The target is a protein of unassigned function from Alphaproteobacteria, possibly a single domain of it.

Target sequence: MPYTLQRLAAGSYDLLLDGDVVGSVVRSLSKGGDVRGWYAELLEAAPPLPAPFTQEAHRFDTLDDTLAWLGGAQIEGGV

Starting nanobody (VHH), numbered sequentially along the chain: DVQLVESGGGLVQPGGSLRLSCAASGFTFSIRLQGWFRQAPGKEREFIGAIRLRLGIIYYAVSEKGRFTISRDNSKNTLYLQMNSLRPEDTAVYYCAANQYSLHPFGPEGYDYWGQGTLVTVSS

This is the structural model for those sequences.
């Protein structure tokens, strides 16, 4: 139900559901260093997908948008 | 059996360009990322960029600052690295890598398969 993110590096997070890693949230940069977007992806794309996923990956403009879409997901360790 | 073979390395003058190739064989449906790393003498392997094979999403390292471009020819199962405006500090062994269990593109520890590398030397 509630998702949490665990930061692995700048712009890269494990996505946890019930304490299990189920996917990732990763920042995509252009080759020039501009942010192209943030992608929430699942490790497993076989239905049934955990809400709110309707497909394997979803793109957002910002990390905050991604967290909100995940139902207010919290980053473990406060940041 | 997954195999990755890099080619295209060599000696190039500063300011020059080079295109590296990574021919892949034995990829299964579980392979998620294919990417480039490099390792200069006495340094750790450094992430350059990767492509999410099924989705086409490209992840670049911040440090590349527009000089390097990743592309892939899916019909040839070959990943490319176009390197422009080369500098002596780009001298390194360049490695192609692939992973199947991690979605984290940036760290070498998540990659399961590695090529033997191709040496790029930038020197006048």
């Amino acid at each position: 139900m509630p998702y949490t993110l665990q930061r692995l590096a700048a712009g890269s997070y494990d996505l946890l559901l019930d304490g299990d890693v189920v996917g990732s949230v990763v920042r995509s940069l252009s080759k020039g260093g501009d942010v192209r977007g943030w992608y929430a992806e699942l490790l497993e794309a076989a239905p049934p997908l955990p809400a709110p996923f309707t497909q394997e990956a979803h793109r957002f403009d910002t990390l905050d948008d991604t967290l909100a879409w995940l139902g207010g997901a919290q980053i473990e360790g406060g940041v | 059996d997954v195999q990755l073979v890099e080619s295209g390395g060599g000696l190039v003058q500063p300011g020059g360009s080079l295109r590296l190739s990574c021919a892949a064989s034995g990829f299964t449906f579980s392979i998620r990322l294919q990417g480039w790393f490099r390792q200069a003498p006495g340094k750790e392997r450094e992430f350059i960029g990767a492509i999410r094979l099924r989705l086409g999403i490209i992840y670049y390292a911040v440090s590349e600052k527009g000089r390097f471009t990743i592309s892939r020819d899916n019909s040839k199962n070959t990943l490319y690295l176009q390197m422009n405006s080369l500098r002596p500090e780009d001298t390194a062994v360049y490695y192609c890598a692939a992973n199947q269990y991690s979605l984290h593109p940036f760290g070498p520890e998540g990659y399961d398969y590695w090529g033997q590398g191709t040496l790029v030397t930038v020197s006048s």

Every structure and outcome here is a computed prediction, and none comes from measurement.

## Round 1: I57T

What does I57T, in the binder's CDR2, do to the starting design?

The variant ranks worse, so the start remains the running best. Ile57 rests against the target's Tyr39, while the threonine cannot be placed reliably. A smaller, more polar side chain probably covers that aromatic ring less well.

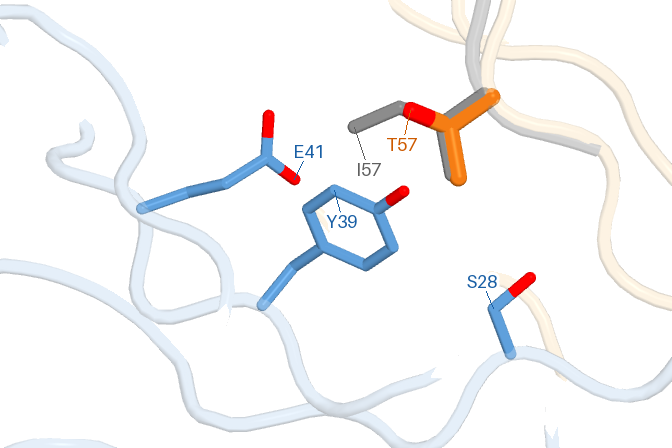
I57T laid onto the earlier design's pose, with the old side chain in gray, the new one in orange and the target's Ser28, Tyr39 and Glu41 in blue. The close-ups each come from a single predicted structure, whose polar contacts are dashed; the description keeps to bonds found in a majority of the models.

## Round 2: Y101K

How does the binder fare with Y101K in CDR3?

This edit is predicted to improve binding and is carried forward. Tyrosine and lysine both only graze the target's Leu43, so the contacts do not explain the gain.

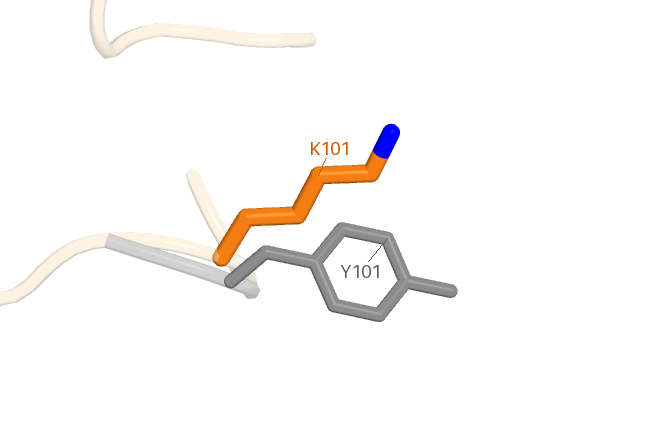
Y101K, with no target residue near enough to be drawn.

## Round 3: R52K+L103M

What happens when R52K+L103M changes CDR2 and CDR3 together?

The pair ranks worse than the running best and is dropped. The binder's Arg52 forms salt bridges with the target's Glu41 and Glu56, and its Leu103 nestles against the target's Ser24, Glu41 and Leu43. Neither replacement has a dependable modelled position. Lysine keeps the charge with less reach, and methionine stays hydrophobic with a different shape, so either could be responsible.

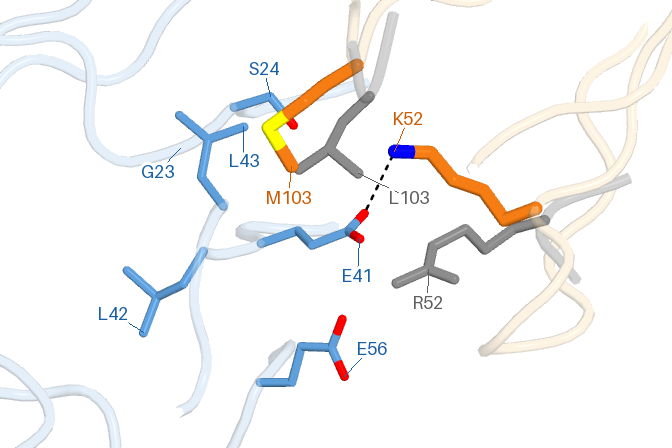
R52K+L103M beside the target's Ser24, Glu41, Leu43 and Glu56.

## Round 4: L103R

What comes of putting a charge into CDR3 with L103R?

The result is expected to be a much weaker binder, and Leu103 stays. Leucine's contacts with the target's Ser24, Glu41 and Leu43 give way to an uncertain arrangement. Although arginine could in principle pair with Glu41, this spot seems to favor a compact nonpolar group over a long charged one.

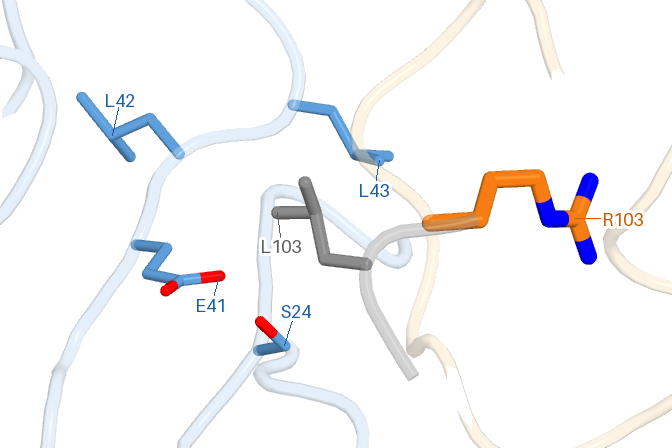
L103R with the target's Ser24, Glu41, Leu42 and Leu43.

## Round 5: R32K+Y59F

How does R32K+Y59F, spanning CDR1 and CDR2, compare with the running best?

It ranks worse, and neither edit is kept. The binder's Lys32 preserves arginine's hydrogen bond to the backbone of the target's Leu43 but loses the packing against that residue. Its Phe59 lies along the target's Val26, Arg27 and Ser28, just as tyrosine does. The lost packing may matter, but this round cannot separate it from the removal of the tyrosine hydroxyl.

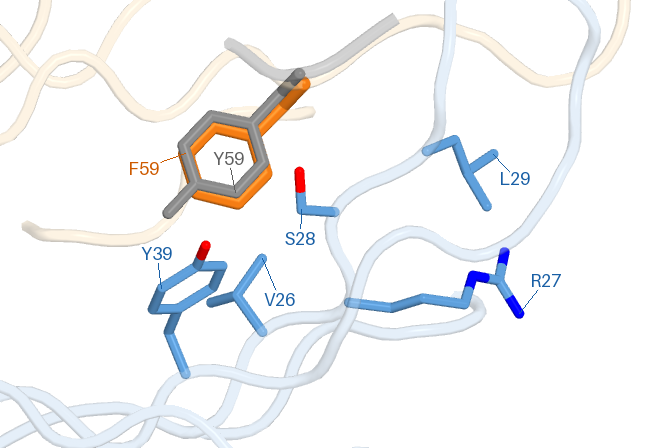
The Y59F edit of the pair, with the target's Val26, Arg27, Ser28, Leu29 and Tyr39.

## Round 6: R32V

What is the effect of R32V at the same CDR1 position?

It is predicted to impair binding, so the binder retains Arg32. Arginine both leans on the target's Leu43 and hydrogen-bonds to its backbone, whereas the valine's placement is unclear. Valine is short and has no side-chain donor, which suggests that reach and hydrogen bonding are useful here.

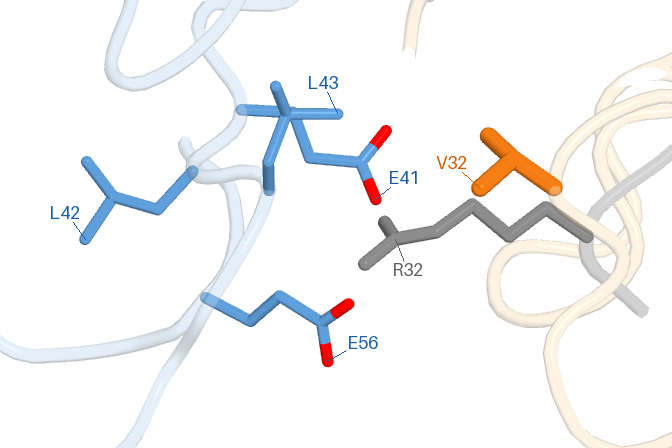
R32V near the target's Glu41, Leu42, Leu43 and Glu56.

## Round 7: L103T

Where does L103T, a smaller side chain in CDR3, leave the design?

It ranks far worse and is discarded. The prediction does not settle where threonine sits. Being shorter, polar and branched close to the backbone, it probably cannot fill the space that leucine occupies among the target's Ser24, Glu41 and Leu43.

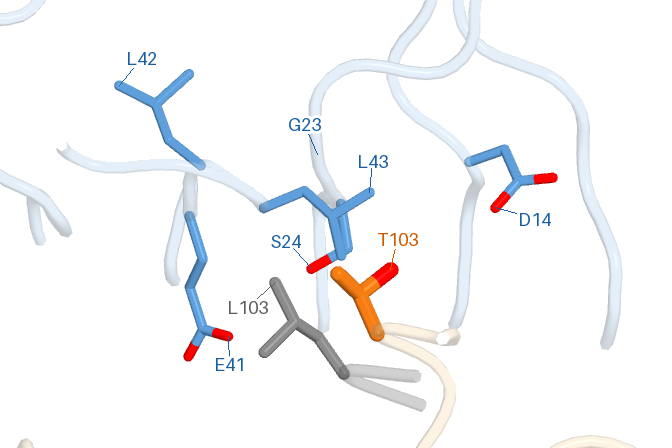
L103T amid target residues including Gly23, Ser24, Glu41 and Leu43.

## Round 8: I58V

Does I58V in CDR2 make a difference?

The ranking is about the same, and the running best keeps Ile58. Both residues hydrogen-bond through their backbone to Ser28, in a strand of the target. That bond does not involve the binder's side chain, which may be why trimming it matters so little.

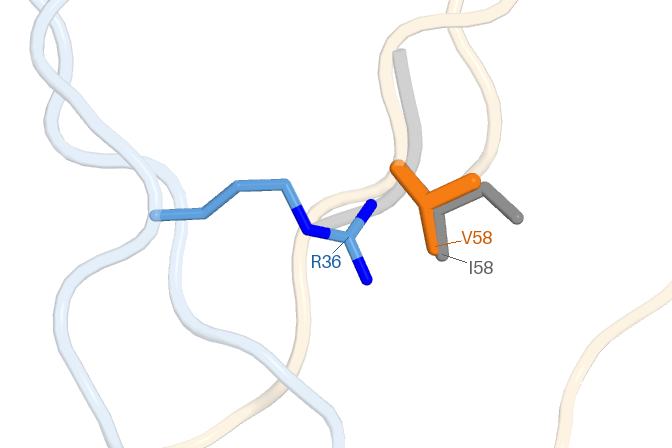
I58V with the target's Arg36.

## Round 9: L103M

What does the CDR3 edit L103M do on its own?

A weaker binder is expected, and the edit is set aside. No trustworthy contacts emerge to replace leucine's with the target's Ser24, Glu41 and Leu43. Methionine costs less than arginine or threonine, suggesting that hydrophobicity helps but leucine's shape also counts. This edit could account for the loss in round 3, leaving the effect of R52K unknown.

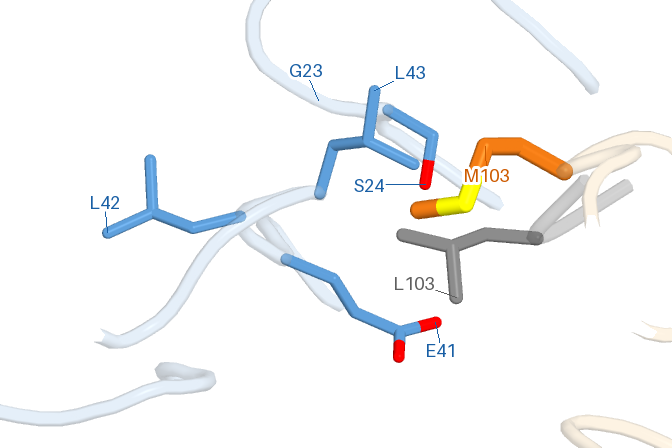
L103M alongside the target's Gly23, Ser24, Glu41, Leu42 and Leu43.

## Round 10: I58L+G107L

What follows from I58L+G107L, which places leucines in CDR2 and CDR3?

The pair ranks far better, and both edits join Y101K in the running best. The binder's Leu58 keeps the backbone hydrogen bond to the target's Ser28. Where Gly107 has no lasting contact, Leu107 reaches the target's Leu8. The binder's framework residue Tyr60 also gains a backbone-to-backbone hydrogen bond with the target's Leu29.

Added hydrophobic contact and closer backbone pairing are both plausible reasons for the gain. Neither edit is tested alone, so the credit belongs to the pair.

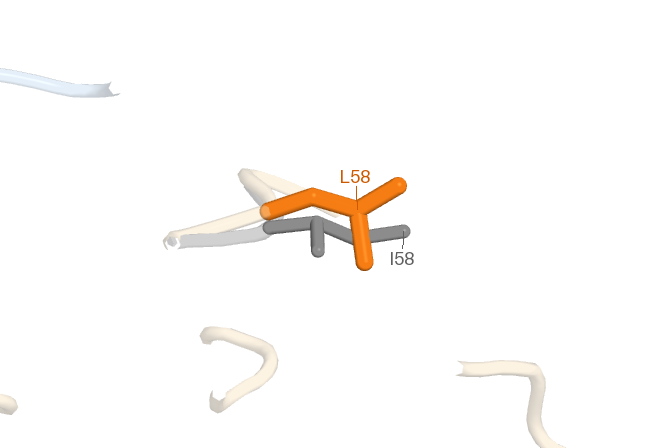
The I58L edit of the pair, with no target residue close enough to show.

## Round 11: H104R

How does the design respond to H104R in CDR3?

Predicted binding is essentially unchanged, and His104 stays. The histidine touches the target's Leu8, Tyr13, Asp14 and Ser24 and hydrogen-bonds to Ser12 and Asp14. Arginine keeps the Leu8 contact and forms a salt bridge with Asp14, while the binder's Thr69 gains packing against the target's Lys31. The new interactions may roughly offset those lost.

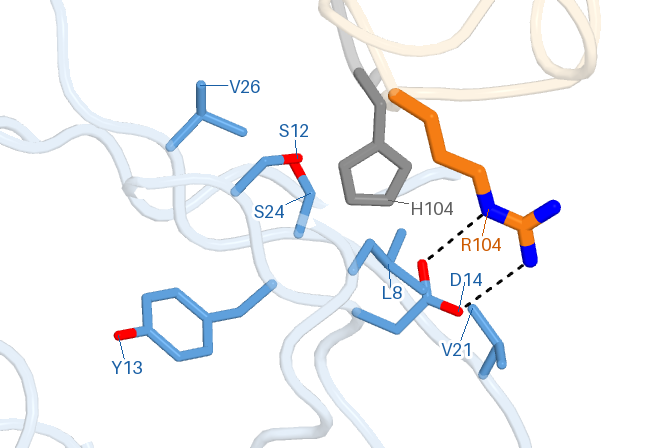
H104R among target residues including Leu8, Ser12, Tyr13, Asp14 and Ser24.

## Round 12: I57Y

What if I57Y brings an aromatic ring to this CDR2 position?

It is predicted to impair binding severely and is not adopted. Tyr57 maintains isoleucine's contact with the target's Tyr39 and adds one with the target's Ala57, so the contacts alone do not account for the drop. With threonine also ranking worse, the position may need a nonpolar side chain of moderate size.

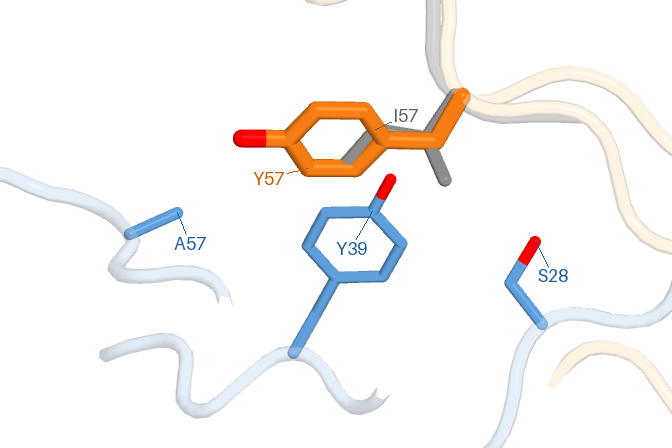
I57Y next to the target's Ser28, Tyr39 and Ala57.

## Round 13: Y59F

How does Y59F in CDR2 fare without a partner edit?

It ranks worse, so Tyr59 remains. Either ring lies against the target's Val26, Arg27 and Ser28, and no lost contact explains the result. The binder's Tyr59 does hydrogen-bond to the target's Glu41 in the starting design, hinting at a role for the hydroxyl, but that bond is not seen in the running best.

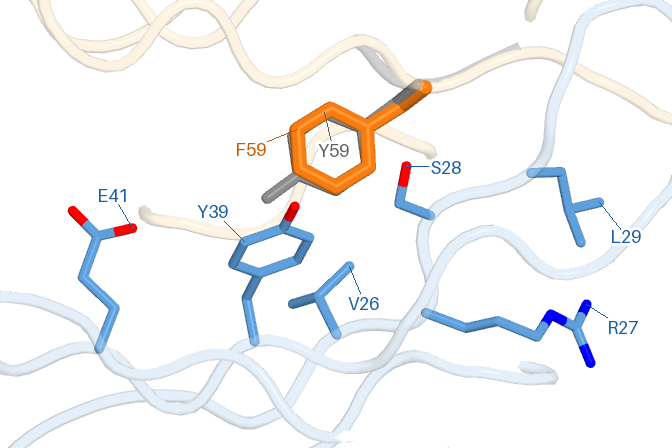
Y59F with target residues including Val26, Arg27, Ser28 and Glu41.

## Round 14: H104Y

What does exchanging one ring for another with H104Y do in CDR3?

This variant is expected to be a far weaker binder and is left behind. Histidine hydrogen-bonds to the target's Ser12 and Asp14, but tyrosine cannot be located with any certainty. Its larger, rigid ring may fit this polar site poorly, whereas a flexible arginine can adapt and pair with Asp14.

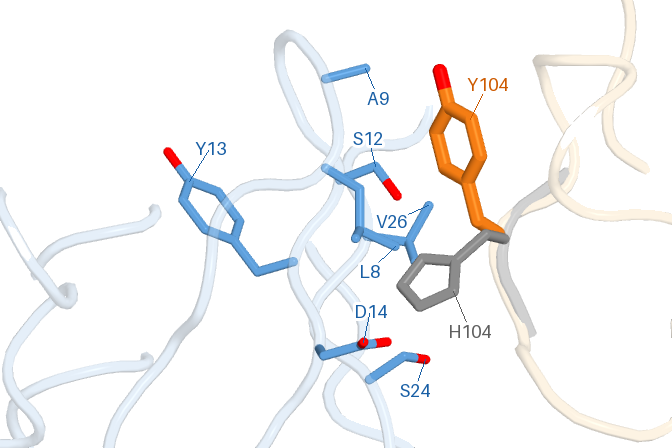
H104Y near target residues including Leu8, Ser12, Tyr13, Asp14 and Ser24.

## Round 15: Q100T

Where does the CDR3 edit Q100T place the design?

It ranks better and becomes the running best. Neither glutamine nor threonine holds a consistent contact with the target. Elsewhere, the target's Glu56 changes salt-bridge partners, losing the binder's Arg32 and regaining the binder's Arg54, a pairing also present at the start. Any benefit is therefore probably indirect, perhaps through the shape of the loops.

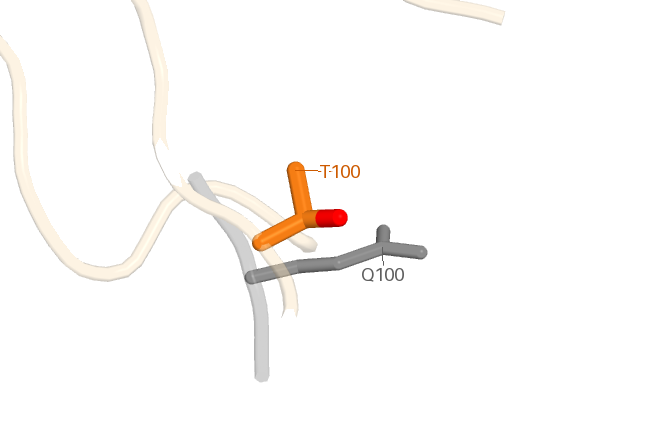
Q100T, with no target residue within drawing distance.

## Round 16: R32P+Y59S

What results from R32P+Y59S in CDR1 and CDR2?

Together they are predicted to impair binding greatly, and the running best stands. The binder's Pro32 loses arginine's hydrogen bond to the backbone of the target's Leu43. Its Ser59 merely brushes the target's Arg27, Ser28 and Leu29, where tyrosine lies against Val26, Arg27 and Ser28. The binder's Arg52 also loses its salt bridge to the target's Glu56, although the binder's Leu55 now touches that glutamate. Both edits remove contacts, and their shares of the loss cannot be separated.

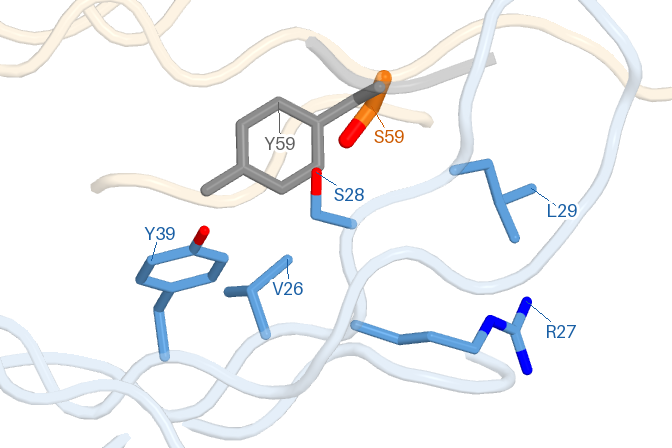
The Y59S edit of the pair, with the target's Val26, Arg27, Ser28, Leu29 and Tyr39.

## The overall best

The best design carries I58L+Q100T+Y101K+G107L. It ranks far better than the start, and its interface is predicted with confidence.

Final sequence: DVQLVESGGGLVQPGGSLRLSCAASGFTFSIRLQGWFRQAPGKEREFIGAIRLRLGILYYAVSEKGRFTISRDNSKNTLYLQMNSLRPEDTAVYYCAANTKSLHPFLPEGYDYWGQGTLVTVSS

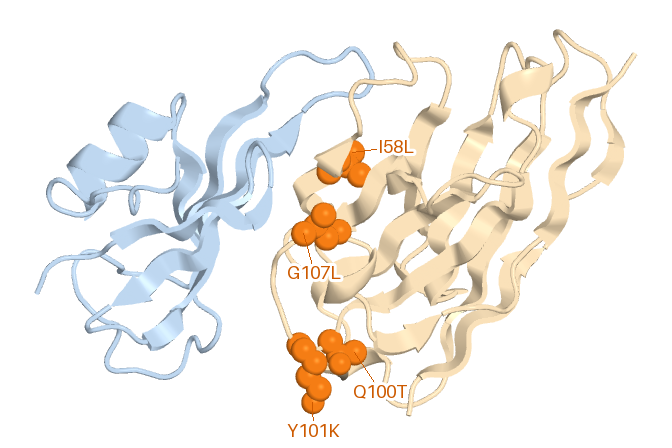
The whole final complex, with the target in pale blue, the binder in pale orange and the side chains that differ from the start as orange spheres.

## What does this target want from a binder?

In CDR3, the predictions favor leucine at 103, against the target's Ser24, Glu41 and Leu43, and histidine or arginine at 104 to engage the target's Asp14. The binder's Pro105 and Phe106 cover the target's Val26, though neither is varied. Leucine at 107, which meets the target's Ala9 in the final model, is favored together with leucine at 58. Threonine at 100 and lysine at 101 are preferred despite little or no direct contact.

In CDR2 and the adjoining framework, the models favor isoleucine at 57 against the target's Tyr39, tyrosine at 59 along its Val26 to Ser28, and backbone hydrogen bonds from binder positions 58, 60 and 66 to the target's Ser28, Leu29 and Lys31. The binder's Arg52 and Arg54 meet the target's acidic Glu41 and Glu56 patch, though neither is tested alone. In CDR1, Arg32 reaches the backbone of the target's Leu43.

The predictions argue against arginine, threonine and, less strongly, methionine at binder position 103, as well as tyrosine at 57 or 104, threonine at 57, valine at 32 and phenylalanine at 59. Keeping or adding contacts does not by itself earn a better rank, as the size, shape and polarity of each side chain appear to matter too.